Interviewer: The target is the HTH LytTR-type domain-containing protein from Halalkalibacterium halodurans.

Target sequence: MKIPAVDSKGNVTLIDHEDILYIVTKIEKVYIHTADEACTPVRTLKEFESLLAQYGFERLDKSNVTNIGQIKYFDRRRRVAYFDKDKKGKWVGVSRRNMQKIRDQWFY

Starting nanobody, numbered sequentially along the chain: QVQLVESGGGLVQAGGSLRLSCAASGFTSPIDLMAWYRQAPGKEREWVAAIFVRSGEIKYADSVKGRFTISRDNAKNTVYLQMNSLKPEDTAVYYCYVFSDGNYWGQGTQVTVSA

Folding the sequences together gives this model.
């Protein structure tokens, strides 16, 4: 599925759900994060949770909806999921109640 | 069933005008975005103009600003593209796009601008 959003230049772009790492609410604005960009979509976080659930997106905290298939590492102590093996890139927080959604393979 | 029907394409001389129409029907979910895209031979499909239905916000690609106007019939799910001051570079197949519960594309209408 392609998701329309506005990029940093003000242009409409179509983001493949496979390229989405997570969707986050920040100061009442919604952002779609890919590896290299953040774009503003036309829907709420709750609407994206419903729309993208069929593609393995899950809410990991009150403020994010995350592409589970894109997680590479999980820091158990900090409850933070990373999308790169070096843990230097983008990340999302995971609430205690959502820890059961974290797969064991990501602790390595 | 969902249908998107484009019309209004054709052959026009440079500097001329055309008006494209796209009638959207069969949607059971709200429409959030209506847009026009185009694809010239040997090139990738590119965004031209969009209406964000909930906010009413309108956006244009830089290459068409001031020449093209997107509009929507308030009572119908019909979107228009008024194309003025046409250039040979505007020659392409023009596609209607709708975002609702998924991605919906029309079949396209040919626009050819002769020098």
């Amino acid at each position: 599925m392609k998701i329309p959003a506005v990029d940093s230049k003000g242009n409409v772009t179509l983001i493949d759900h496979e390229d989405i790492l997570y969707i986050v609410t920040k100061i009442e604005k919604v952002y779609i994060h890919t590896a290299d960009e953040a774009c503003t979509p036309v829907r709420t976080l709750k609407e994206f949770e419903s729309l993208l659930a069929q593609y393995g997106f899950e809410r990991l905290d009150k403020s994010n909806v995350t592409n589970i298939g894109q997680i590479k590492y999980f820091d158990r102590r900090r409850r933070v999921a990373y999308f790169d093996k070096d843990k230097k890139g983008k990340w999302v927080g995971v609430s205690r109640r959502n820890m059961q959604k974290i797969r064991d393979q990501w602790f390595y | 069933q969902v249908q998107l029907v484009e019309s209004g394409g054709g052959l026009v001389q440079a500097g001329g005008s055309l008006r494209l129409s796209c009638a959207a029907s069969g949607f059971t979910s709200p429409i959030d975005l209506m847009a026009w895209y185009r694809q010239a031979p040997g090139k990738e499909r590119e965004w031209v103009a969009a209406i964000f239905v909930r906010s009413g916000e309108i956006k244009y690609a830089d290459s068409v600003k001031g020449r093209f106007t997107i509009s929507r019939d308030n009572a119908k799910n019909t979107v228009y593209l008024q194309m003025n001051s046409l250039k040979p570079e505007d020659t392409a197949v023009y596609y209607c796009y709708v975002f609702s519960d998924g991605n919906y594309w029309g079949q396209g209408t040919q626009v050819t601008v002769s020098a």

Designer: All the structures and binding changes here are computed predictions, not experimental observations.

Interviewer: Are F99P and G102Y, together in CDR3, likely to strengthen binding?

Designer: No, they probably weaken it greatly. The binder's Phe99 rests against the target's Ile3, Pro4, Val42 and Arg43, while Gly102 only grazes the target's Met1. The candidate has no reliable placement. Losing the aromatic ring or constraining the loop could each be responsible.

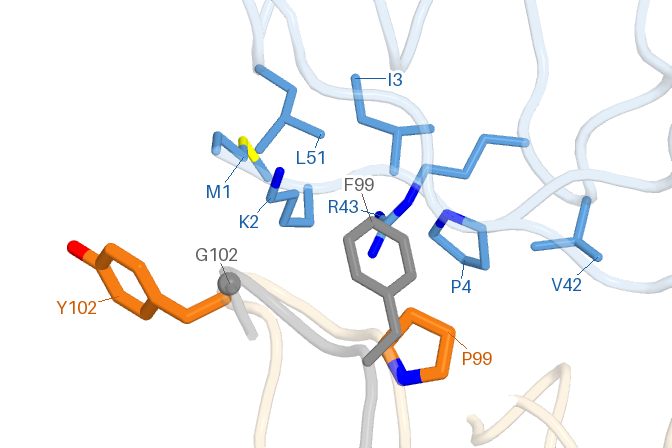
F99P and G102Y near the target's Met1, Ile3, Pro4, Val42 and Arg43, with old side chains gray, new ones orange and target residues blue. Throughout, dashed lines are the polar contacts of just the one model drawn; the text counts only contacts that most of the models share.

Interviewer: Does D32N in CDR1, with N103D in CDR3, favour or disfavour binding?

Designer: The pair is predicted to disfavour it strongly. Asp32 forms a salt bridge with the target's Arg43, which neutral asparagine cannot do. Asn103 lies against the target's Lys2 and hydrogen-bonds to its backbone. No dependable complex emerges, and this candidate cannot separate the two effects.

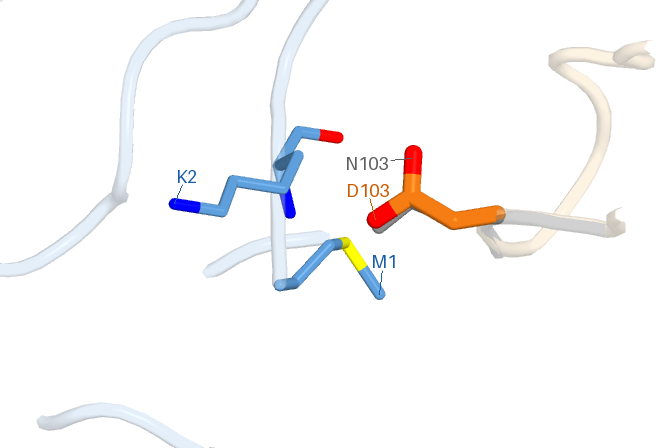
N103D laid onto the earlier design's pose, beside the target's Met1 and Lys2.

Interviewer: Relative to the best design so far, is a candidate with Y97T and S100R in CDR3 tighter or looser?

Designer: Much looser, by prediction. Tyr97 covers the target's Leu14, and Ser100 makes a backbone hydrogen bond with the target's Arg43. The new binding mode is uncertain. Threonine may be too short, and arginine may be repelled by Arg43.

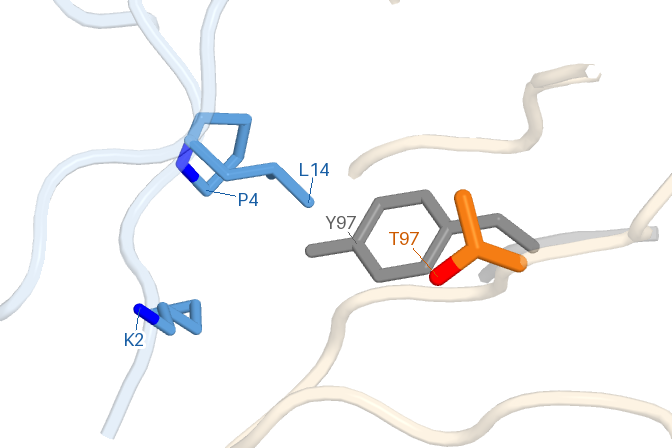
Y97T with the target's Lys2, Pro4 and Leu14.

Interviewer: Is binding impaired by L33G in CDR1 plus R54Y in CDR2?

Designer: Yes, severely in the prediction, with no convincing pose. Leu33 sits on the target's Pro4. Arg54 forms a salt bridge with the target's Glu47, although it also lies near the like-charged Arg43. The pair removes both a hydrophobic side chain and a charge, so either could matter.

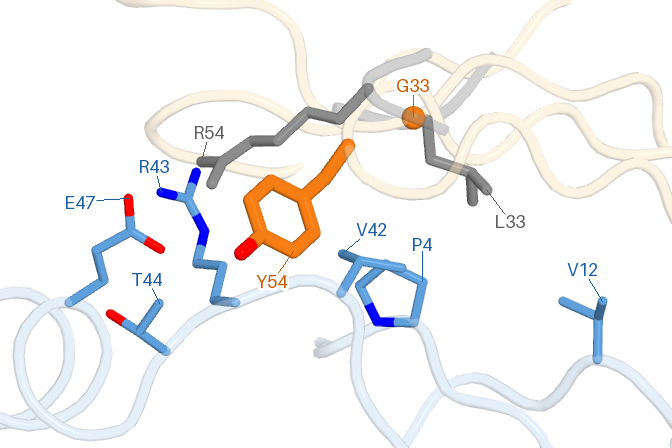
L33G and R54Y near the target's Pro4, Val12, Arg43 and Glu47.

Interviewer: Should F52Y in CDR2, combined with F99W, count as a gain of binding?

Designer: No, it is a predicted loss. Phe52 contacts the target's Val6, Val12 and Val42, whereas Tyr52 keeps only Val42. Trp99 retains the contacts of Phe99, reaches the target's Leu51 and hydrogen-bonds to the backbone of its Lys2. The loss at position 52 may outweigh those additions.

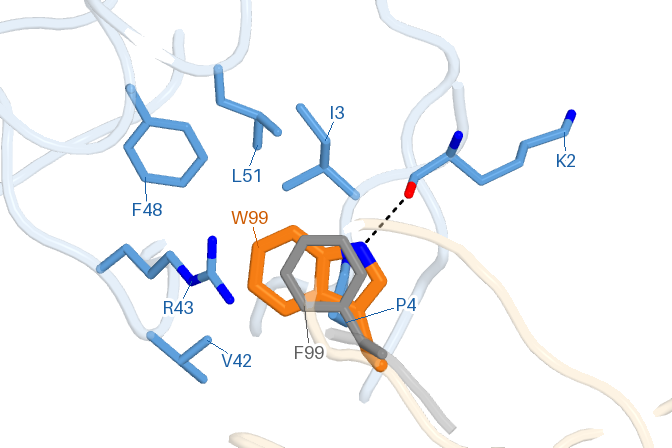
F99W among the target's Lys2, Ile3, Pro4, Val42, Arg43 and Leu51.

Interviewer: Would N103D alone make the binder worse or better?

Designer: Far worse, the prediction says, and its placement becomes unreliable. Asparagine can donate a hydrogen bond to a backbone carbonyl and aspartate cannot, which may explain why it fails beside the target's Lys2 despite their opposite charges. This substitution could account for the earlier result with D32N.

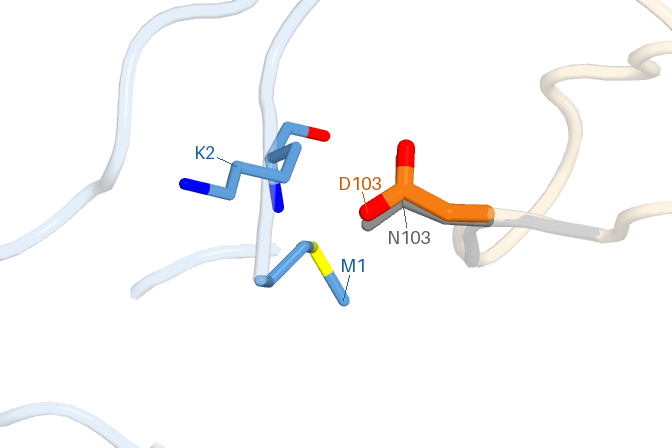
N103D overlaid on the earlier design's pose, near the target's Met1 and Lys2.

Interviewer: Is Y97R likely to strengthen binding?

Designer: No, it probably weakens it a great deal. The ring that lies on the target's Leu14 gives way to a flexible, charged side chain, and no trustworthy pose results. I infer that this hydrophobic spot prefers a broad, uncharged partner.

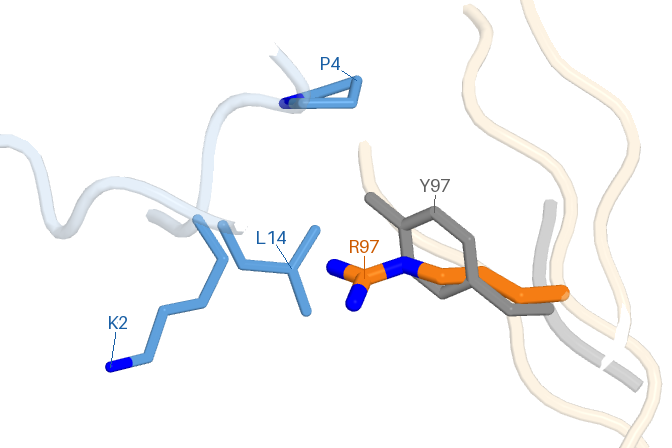
Y97R near the target's Lys2, Pro4 and Leu14.

Interviewer: Does D32L with F99D favour or disfavour binding?

Designer: It is expected to disfavour it. Leu32 gives up its salt bridge to lie against the target's Val42 and Arg43. Asp99 takes over the pairing with Arg43, but of its other target contacts keeps only Pro4. The binder's Arg54 also gains a hydrogen bond to the target's Val42 backbone and escapes the nearby positive charge. Apparently this does not repay what the two original residues provide.

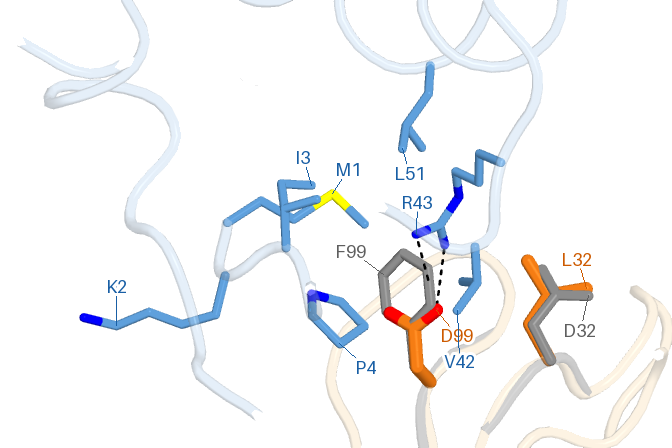
D32L and F99D with the target's Ile3, Pro4, Val42 and Arg43.

Interviewer: Is the N103Y candidate tighter or looser than the best design so far?

Designer: Looser, as modelled. Tyrosine lies against the target's Met1 as well as Lys2, but the hydrogen bond to the Lys2 backbone disappears. Together with N103D, this suggests that the bond matters more than extra contact area.

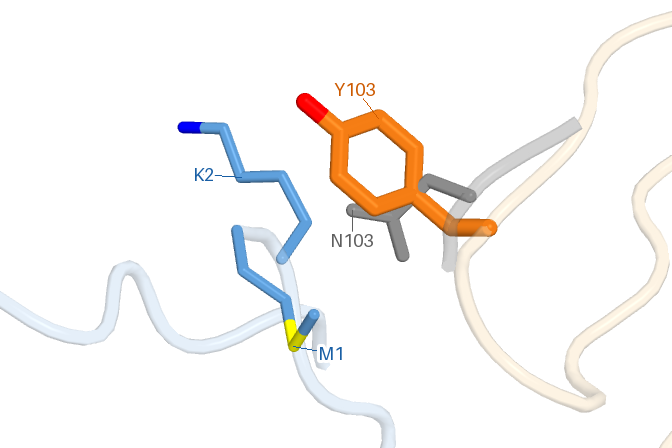
N103Y beside the target's Met1 and Lys2.

Interviewer: Is binding impaired by L33N?

Designer: Yes, the predicted impairment is large, and the binder finds no settled position. Asparagine is close to leucine in size, but it would put a polar amide against the target's nonpolar Pro4, probably shedding water without gaining a hydrogen-bond partner.

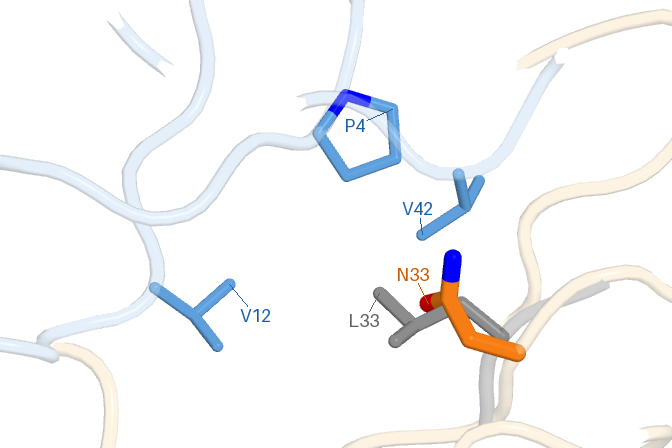
L33N laid onto the earlier design's pose, with the target's Pro4, Val12 and Val42.

Interviewer: Should L33R be considered a gain-of-binding candidate?

Designer: No, it is predicted to lose heavily, again without a credible pose. Replacing leucine with arginine would push a charge into the hydrophobic surface around the target's Pro4, which is likely to be costly.

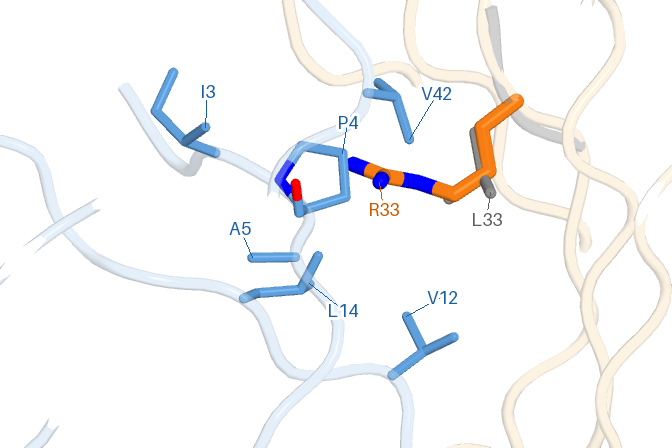
L33R overlaid on the earlier design's pose, near the target's Pro4, Val12, Leu14 and Val42.

Interviewer: Would D101T in CDR3 make binding worse or better?

Designer: Neither, according to the prediction. Aspartate and threonine both merely brush the target's Met1, Arg43 and Leu51, so the charge here seems to contribute little. The substitution is not kept.

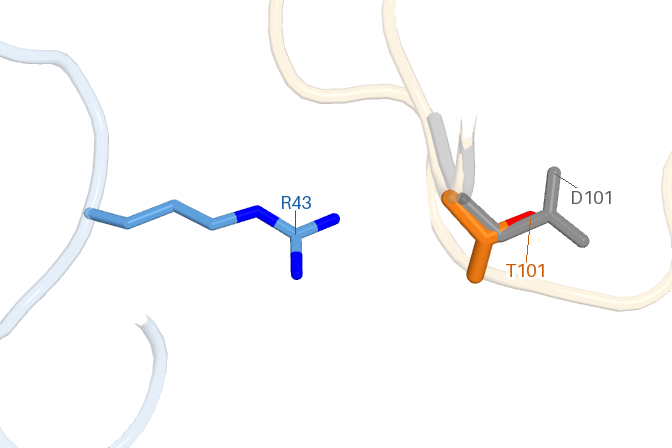
D101T near the target's Arg43.

Interviewer: Are L33I and Y97I together likely to strengthen binding?

Designer: No, they probably weaken it. Ile33 keeps the target's Pro4 and, like the binder's Asp32, gains its Val42. But Ile97 has no lasting target contact, and Phe99 trades the target's Ile3, Val42 and Arg43 for Leu14. Hydrophobicity alone seems insufficient to preserve the fit.

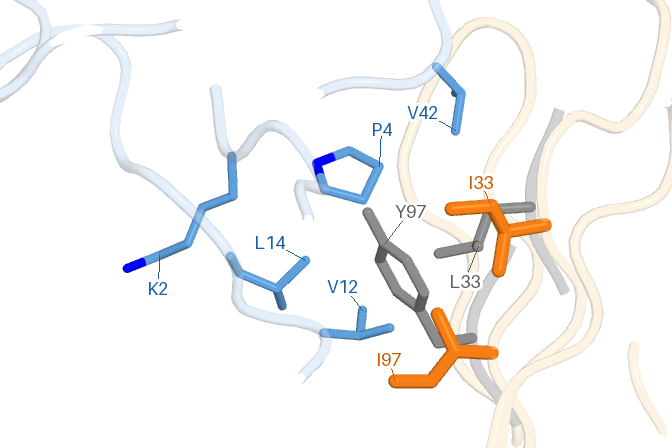
L33I and Y97I with the target's Pro4, Val12, Leu14 and Val42.

Interviewer: Does F52Y on its own favour or disfavour binding?

Designer: The prediction disfavours it. Tyrosine keeps the target's Val12 and Val42 but loses Val6. Its hydroxyl is the only chemical difference, and probably sits poorly among these valines. The starting sequence is still the best design so far.

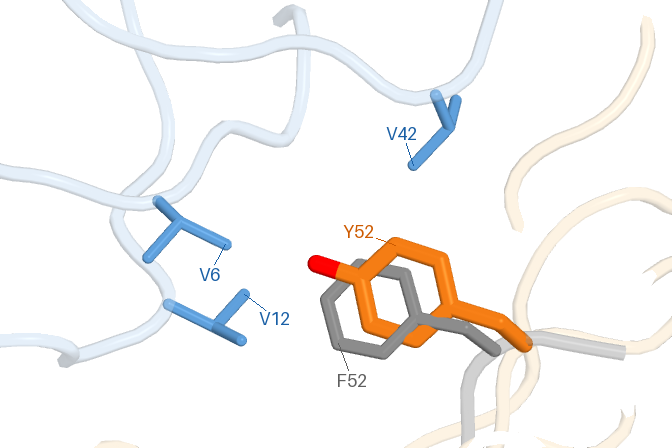
F52Y among the target's Val6, Val12 and Val42.

Interviewer: Is a candidate with L33Y and R54V tighter or looser?

Designer: Looser, by prediction. Tyr33 extends from the target's Pro4 to Val12, but Val54 makes no persistent target contact, so the salt bridge to Glu47 is gone. That loss may be the cause, though the tyrosine hydroxyl could also contribute.

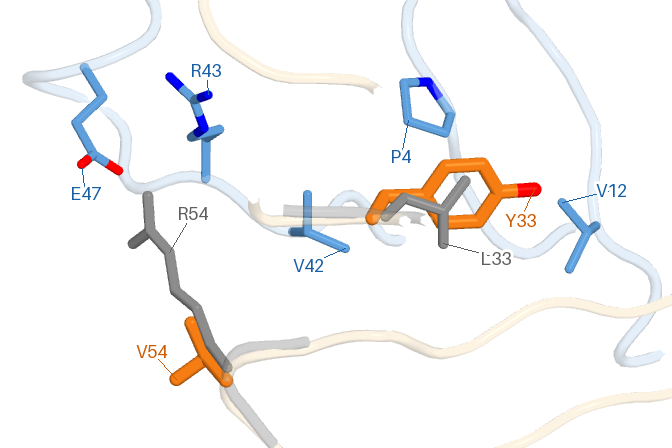
L33Y and R54V near the target's Pro4, Val12, Arg43 and Glu47.

Interviewer: Is binding impaired by L33F with A50P in CDR2?

Designer: Not at all; it is predicted to be enhanced. Phe33 spans the target's Pro4 and Val12, and Pro50 settles against Val12, which alanine only skims. The binder's Phe52 lets go of that valine. Fuller nonpolar coverage is a plausible reason, though neither substitution can claim the credit alone. This becomes the best design so far, and both carry forward.

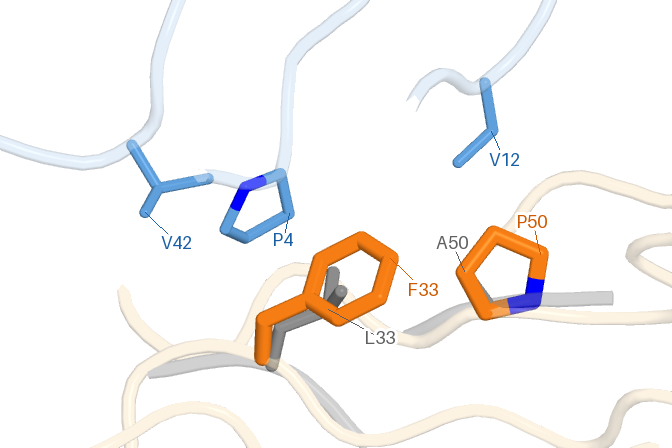
L33F and A50P with the target's Pro4, Val12 and Val42.

Interviewer: On that background, do R54Q and S100R amount to a gain of binding?

Designer: No, to a large predicted loss. Gln54 gives up the salt bridge with the target's Glu47 and finds no stable replacement. Arg100 keeps the backbone hydrogen bond with the target's Arg43, but brings another positive charge near it. Either change may be at fault, and neither is kept.

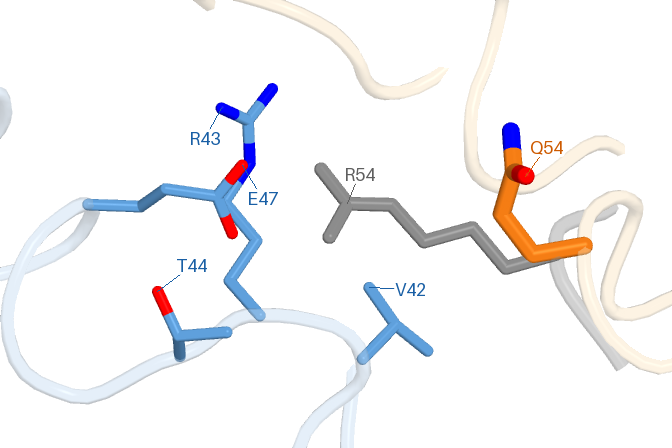
R54Q near the target's Val42, Arg43, Thr44 and Glu47.

Interviewer: Would adding F99W alone make the best design so far worse or better?

Designer: Better, in the prediction. Tryptophan keeps the target's Ile3, Pro4, Val42 and Arg43, extends to Leu51, and hydrogen-bonds to the Lys2 backbone. Its larger ring carries an NH donor that phenylalanine lacks, which probably explains the gain. The earlier loss alongside F52Y may therefore come from the tyrosine, though the background differs. F99W carries forward.

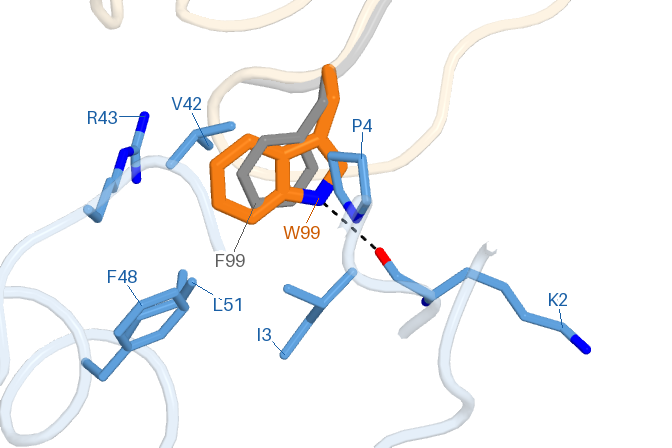
F99W beside the target's Lys2, Ile3, Pro4, Val42, Arg43 and Leu51.

Interviewer: Is Y97G likely to strengthen binding?

Designer: No, it probably weakens it sharply. Glycine loses contact with the target's Leu14. The binder's Trp47, Phe52 and Lys59 make new contacts with the target's Val12, but Trp99 leaves Val42 and Pro30 loses a backbone hydrogen bond with Arg43. The tyrosine ring may help hold the wider interface in position, so it stays.

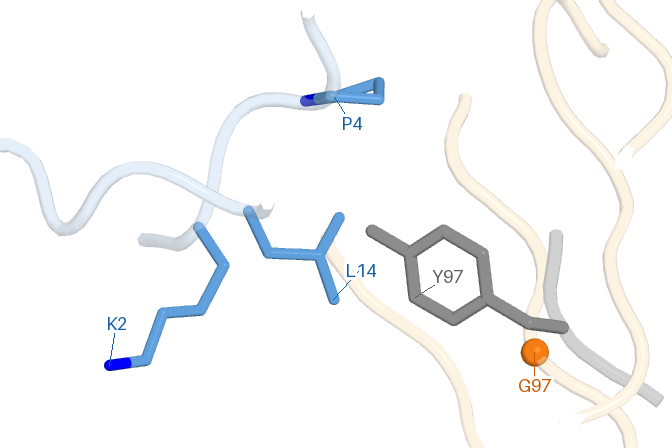
Y97G with the target's Lys2, Pro4 and Leu14.

Interviewer: Which design comes out best overall?

Designer: The one carrying L33F, A50P and F99W. It is predicted to bind far better than the start, with a confidently modelled interface.

Final sequence: QVQLVESGGGLVQAGGSLRLSCAASGFTSPIDFMAWYRQAPGKEREWVAPIFVRSGEIKYADSVKGRFTISRDNAKNTVYLQMNSLKPEDTAVYYCYVWSDGNYWGQGTQVTVSA

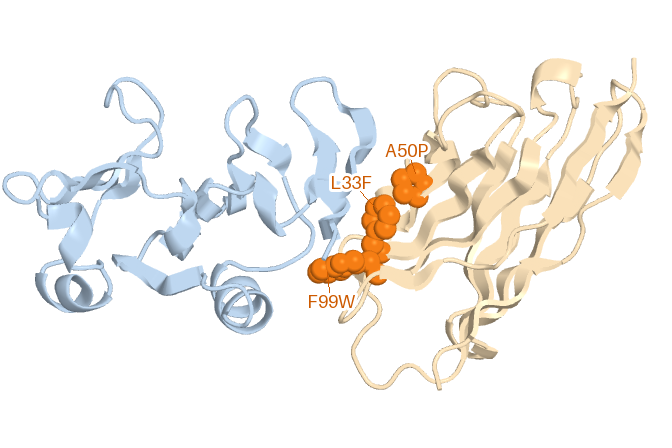
The final complex, with the target pale blue, the binder pale orange and the side chains that differ from the start as orange spheres.

Interviewer: What does this target want from a binder?

Designer: The predictions favour close nonpolar coverage of its exposed strands and the loop around Val42. On the binder, that means Phe33 and Pro50 together over the target's Pro4 and Val12, and Phe52 against Val6 and Val42. Tyr97 covers the target's Leu14 alongside the framework's Tyr37 and Trp105, while Trp47 meets the target's Asn11 and Val12. Position 99 suits tryptophan, which offers both a broad ring and a hydrogen-bond donor.

They also favour keeping the polar contacts, especially the bond from Asn103 to the target's Lys2 backbone. Asp32 pairs with the target's Arg43, Ser100 hydrogen-bonds to it, and Arg54 pairs with Glu47, although those three binder residues change only in combinations, so their individual value is less certain. Position 101 tolerates threonine.

They argue against asparagine or arginine at 33, a hydroxyl on the ring at 52, losing the aromatic ring at 97 or 99, and giving up the backbone hydrogen bond at 103 for charge or bulk.